# Editing a minibinder against RsfS

The target is RsfS, a bacterial ribosomal silencing factor. Its site combines hydrophobic strand residues, acidic side chains, and neighbouring loops and helices. All structures and binding outcomes here are computed, not measured.

Target sequence: MDTEQLLKTITSVIEDLKGLEVLSINVENKNAFADYMVLCHGTSSAHVKGISDKIGLTLKKEHLLPLGVEGYNEGQWVLMDYDAVIVHIFTESIRDAYQLEDLYKTTVNRDEPCEKSE

Starting binder, a 67-residue design with three helices: QLRGLSRRRRRAVMARATALAANGENPELYSVEDFDFSEEEMEYLRENMPKVAEKLEEVIKELKARQ

Each candidate is made from, and compared with, the working design, the best so far. Residues belong to the binder unless marked as the target's.

## A19R, A22G and V32L

Can A19R, A22G and V32L be regarded as beneficial for engaging the target?

Result: Yes, they are predicted to be beneficial, and this becomes the working design. In helix 1, A19 only grazes target E70, whereas the long, positive arginine forms a salt bridge with it. G22 gives up most of alanine's packing on target W77, and loop position 32 has no lasting contact either way. The bridge is a plausible cause, though no edit is isolated.

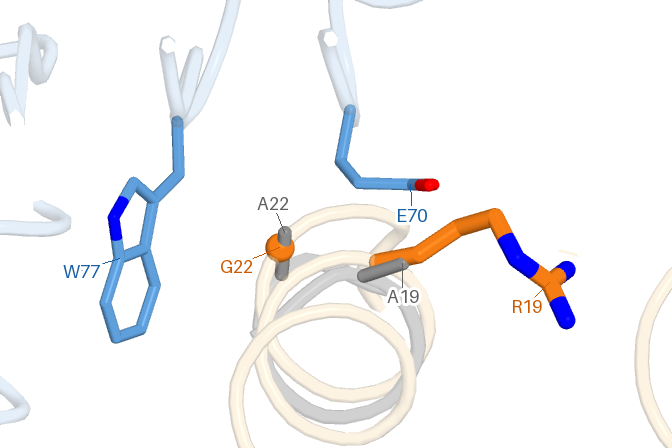
A22G and A19R beside target E70 and W77, with old side chains gray, new ones orange and target residues blue. These views use one predicted model apiece and draw its polar contacts as dashes; the description keeps to bonds found in a majority of the models.

## R7Y and R11W

Should I prioritize R7Y with R11W when choosing which binders to make?

Result: No, predicted binding falls sharply. In helix 1, R7 forms a salt bridge with target D35, and R11 with target D81 and D83. Uncharged aromatics cannot replace those pairings, which may explain why the candidate has no reliable placement.

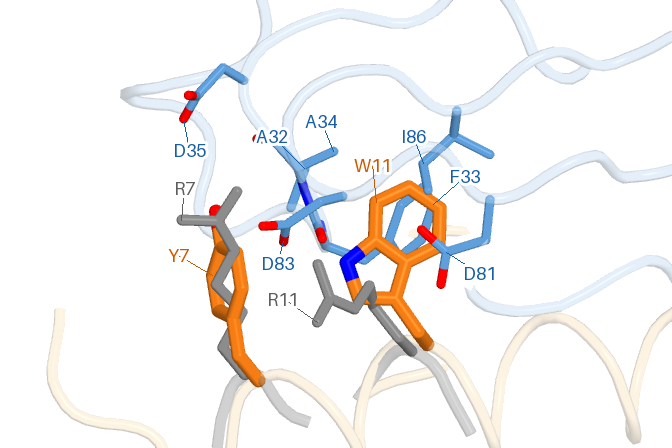
R11W and R7Y, overlaid on the earlier pose, near target F33, D35, D81 and D83.

## M14Q, A15K and R19M

Would you expect M14Q, A15K and R19M to help this binder engage the target?

Result: No, they are expected to hinder it, and the binding arrangement becomes uncertain. Along helix 1, M14 lies against target F33, L79 and I86, while A15 and R19 meet target E70. A polar glutamine in that hydrophobic patch, a bulkier residue at 15 or the lost salt bridge could each contribute.

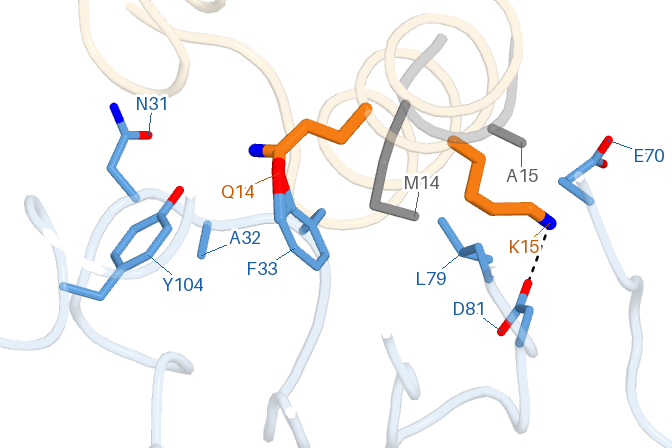
M14Q and A15K near target F33, E70 and L79.

## R10L, A21I and N48M

Can R10L, A21I and N48M be regarded as beneficial?

Result: No, they are predicted to be inconsequential, so none is kept. In helix 1, L10 rests on target F33, which R10 only brushes, and I21 retains contact with target Y98 but loses a backbone hydrogen bond. In helix 2, M48 adds packing on target N31, F33 and Y104. Gains and losses may cancel.

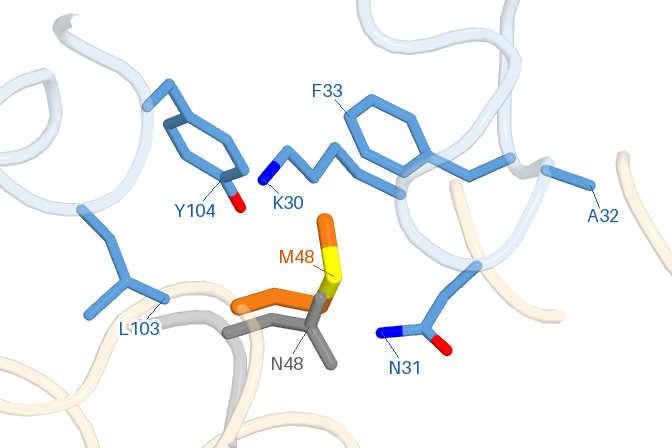
N48M near target N31, F33 and Y104.

## A15P, E47R and N48V

Should I prioritize A15P, E47R and N48V?

Result: There is no particular reason to; predicted binding is about unchanged, and the working design stays. P15 meets target E70 as alanine does. In helix 2, position 47 remains peripheral, and V48 hydrogen-bonds to target Y104 through its backbone, so asparagine's side chain seems dispensable.

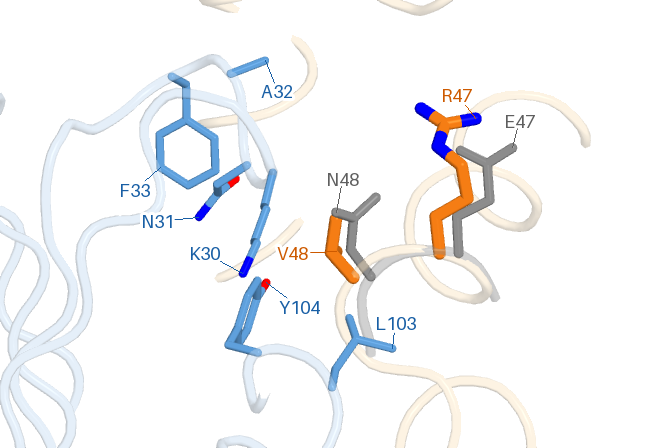
N48V and E47R near target N31, L103 and Y104.

## T18Q and R19E

Would you expect T18Q and R19E to help engagement?

Result: No, the prediction is that they hinder it, leaving no dependable pose. In helix 1, T18 sits on target W77 and L79, where a longer polar side chain may fit poorly. R19E turns the salt-bridge partner of target E70 into a like charge, probably repelling it.

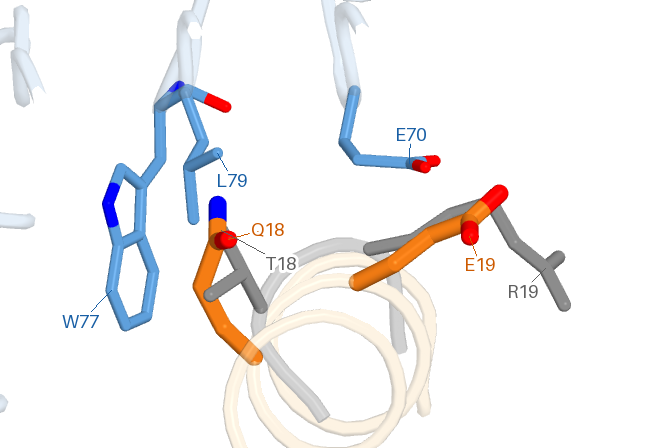
T18Q and R19E beside target E70, W77 and L79.

## K51R

Can K51R be regarded as beneficial for engagement?

Result: Yes, it is modelled as beneficial and joins the working design. In helix 3, both residues lie against target Y98 and Q99, and arginine actually loses lysine's hydrogen bond to the latter. Elsewhere, R11 gains packing on target D81, while R7 loses its bridge to target D35. Arginine's flat guanidinium group may suit the tyrosine ring, but the contacts do not clearly explain the gain.

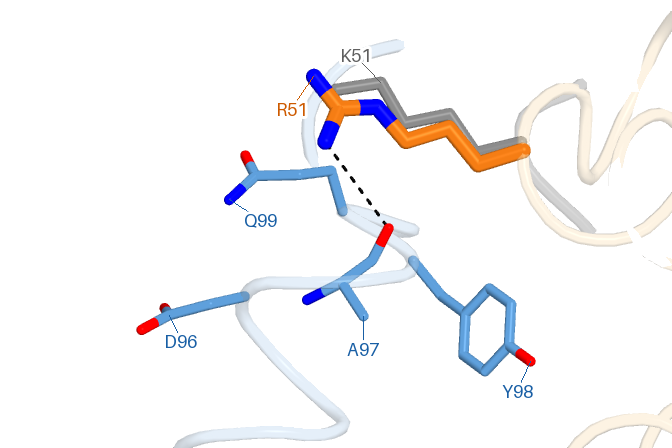
K51R beside target Y98 and Q99.

## R10M, T18V and V59A

Should I prioritize R10M, T18V and V59A?

Result: No, computed binding falls. R10 now leans on target F33, which methionine hardly reaches. V18 preserves threonine's contacts with target W77 and L79, and position 59 in helix 3 has no lasting target contact. Position 10 is a suspect, but this candidate cannot separate the edits.

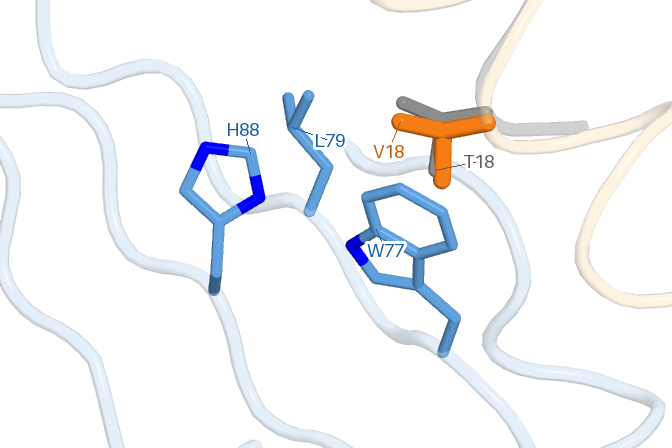
T18V near target W77, L79 and H88.

## R7E, R11L and K55A

Would you expect R7E, R11L and K55A to help?

Result: No, they are predicted to hinder engagement severely, with no trustworthy pose. L11 cannot form arginine's salt bridges to target D81 and D83, and E7 brings negative charge beside target F33, in an already acidic region. In helix 3, alanine removes the long side chain resting on target Y98. The charge changes are plausible culprits.

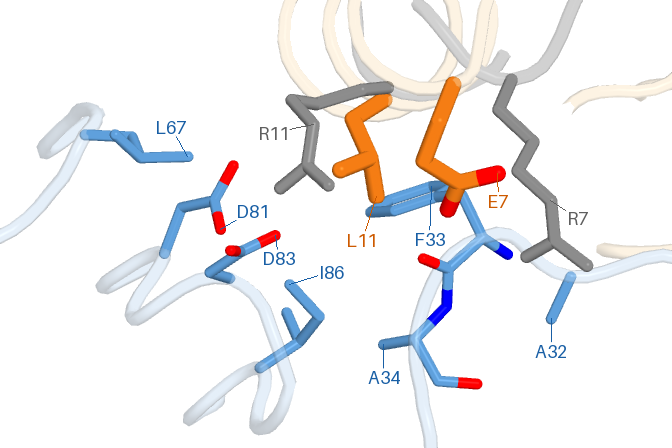
R11L and R7E, overlaid on the earlier pose, near target F33, D81 and D83.

## R10M

Can R10M alone be regarded as beneficial?

Result: No, it is predicted to be detrimental. Both side chains contact target F33, and R7 even gains contacts with target A32 and A34, so the contacts leave the loss unexplained. Charge alone is an incomplete explanation, since the earlier candidate containing leucine here holds level.

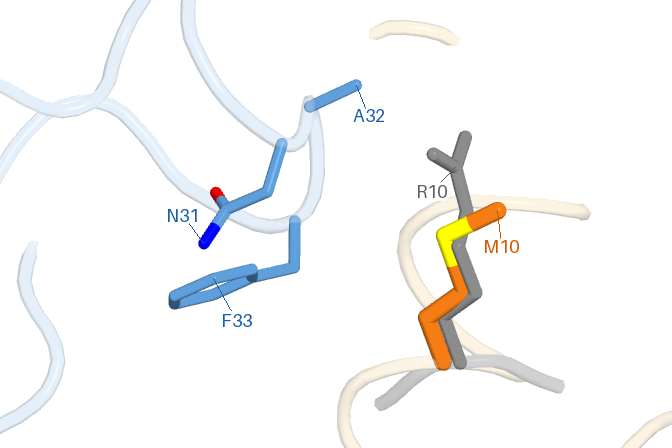
R10M beside target N31, A32 and F33.

## R7H

Should I prioritize R7H alone?

Result: No, modelled binding drops steeply and the binder's placement is uncertain. R7 lies against target F33. Histidine is shorter and mostly uncharged, so it may hold this end of helix 1 less well in this sequence.

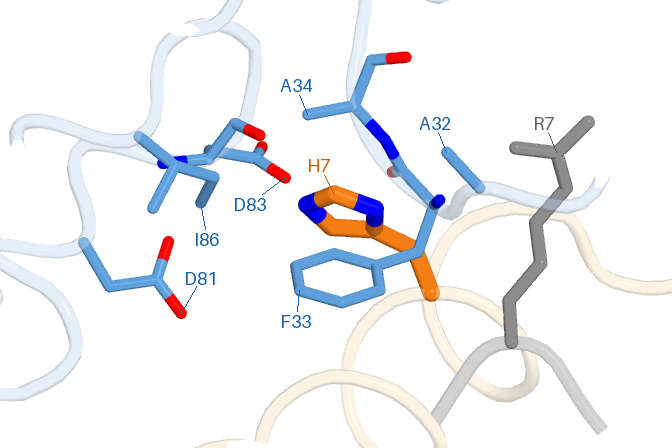
R7H, overlaid on the earlier pose, near target A32, F33 and A34.

## R7H and K55A

Would you expect R7H with K55A to help engagement?

Result: No, they are expected to hinder it greatly, again without a reliable pose. The edits shorten side chains that meet target F33 and Y98, respectively. R7H alone already causes a large loss, so the effect of K55A is unknown.

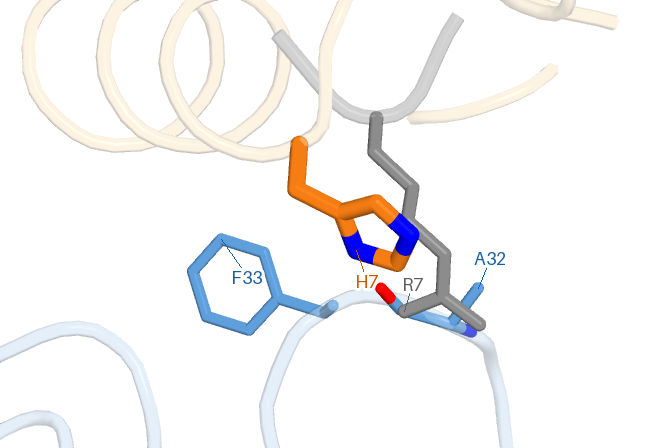
R7H beside target A32 and F33.

## R7H and T18V

Can R7H with T18V be regarded as beneficial?

Result: Yes, the pair is predicted to be beneficial, and both edits are carried forward. H7 keeps the contact with target F33, adds one with target A32 and hydrogen-bonds to that residue's backbone. V18 replaces threonine's hydroxyl with a methyl against hydrophobic target W77 and L79. Since R7H alone fares far worse, T18V makes the difference here, perhaps by seating helix 1 well enough to accommodate histidine.

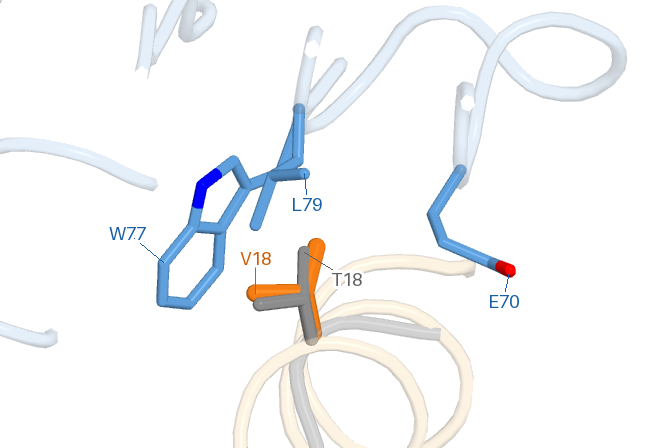
T18V beside target E70, W77 and L79.

## R10M and K64R

Should I prioritize R10M with K64R?

Result: No, predicted binding falls. M10 loses arginine's contact with target F33, and position 64 in helix 3 has no persistent contact with either side chain. The decline resembles that with R10M alone, making it the likelier cause.

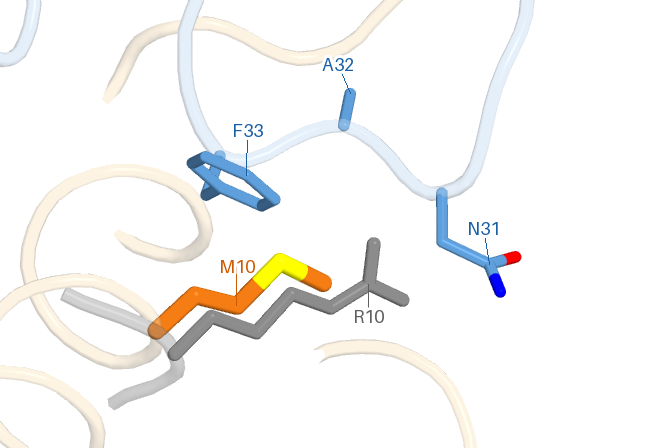
R10M near target N31, A32 and F33.

## P27L and K64R

Would you expect P27L with K64R to help?

Result: Yes, they are predicted to help, and both enter the working design. Neither loop position 27 nor helix 3 position 64 holds a target contact, before or after. An effect on the binder's own shape is possible, but the contacts offer no explanation and neither edit is isolated.

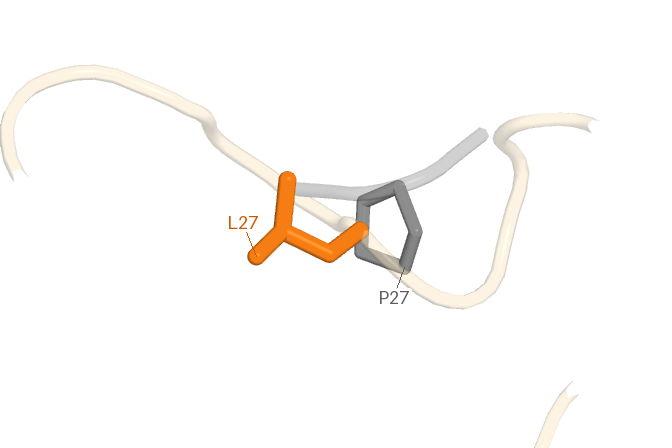
P27L, with no target residue close enough to be drawn.

## R10M and L29K

Can R10M with L29K be regarded as beneficial?

Result: No, they are computed to be strongly detrimental. M10 still meets target F33, and loop position 29 makes no lasting contact. However, N23 loses its packing on target G71 and its hydrogen bonds to the backbone of target Q76 and W77. The drop exceeds the other R10M losses, suggesting that L29K may disturb the binder around N23.

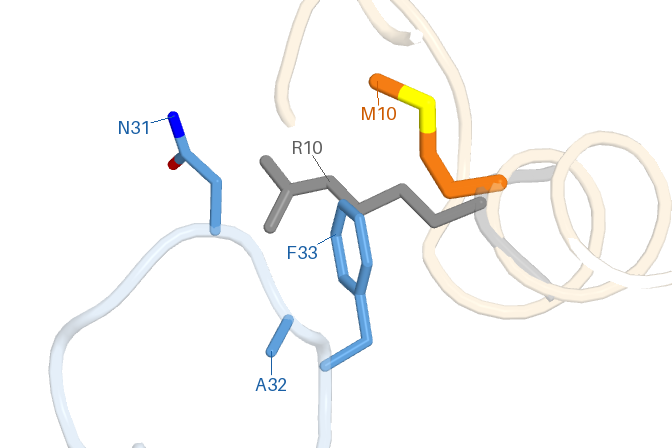
R10M beside target N31, A32 and F33.

## R10F, V18M and P50N

Should I prioritize R10F, V18M and P50N?

Result: No, predicted binding falls a long way, and no pose can be trusted. F10 replaces the arginine on target F33. Methionine may crowd the spot that compact V18 fills against target E70, W77 and L79. At the start of helix 3, polar asparagine replaces the proline touching target L103. Any of these could contribute.

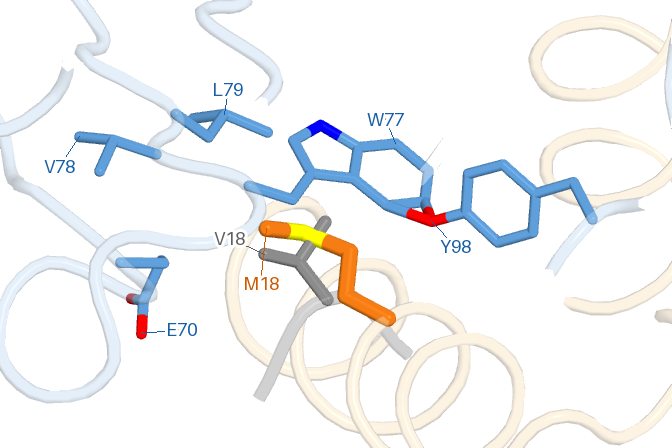
V18M near target E70, W77 and L79.

## What RsfS wants from a binder

The best design carries R7H, T18V, A19R, A22G, P27L, V32L, K51R and K64R. It has a confidently modelled interface and is predicted to bind far better than the start.

Final sequence: QLRGLSHRRRRAVMARAVRLAGNGENLELYSLEDFDFSEEEMEYLRENMPRVAEKLEEVIKELRARQ

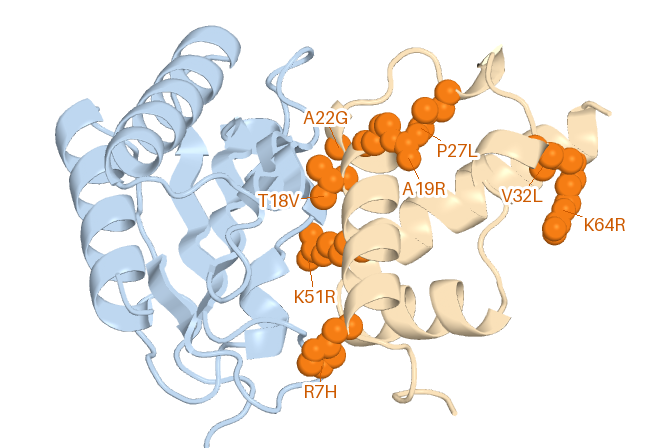
The final complex, with the target pale blue, the binder pale orange and side chains that differ from the start as orange spheres.

The predictions favor a helix 1 that pairs positive charges with the target's acids: R11 with target D81 and D83, and R19 with target E70. Between them, they favor hydrophobic M14 on target F33 and L79, and compact V18 on target W77 and L79. R10 and H7 also rest on target F33, but histidine is favored only alongside V18.

Further along, the favored design uses polar N23 to hydrogen-bond to the backbone of target Q76 and W77. Nonpolar M49, P50 and V52 cover target W77, L100 and L103, while A21, V52 and the long, basic R51 and K55 surround target Y98.

The predictions argue against methionine at 10. Less certainly, because these edits come only in combinations, they argue against removing the charge at 11 or 19, placing glutamine at 14, lengthening the side chain at 18, or putting lysine at 29.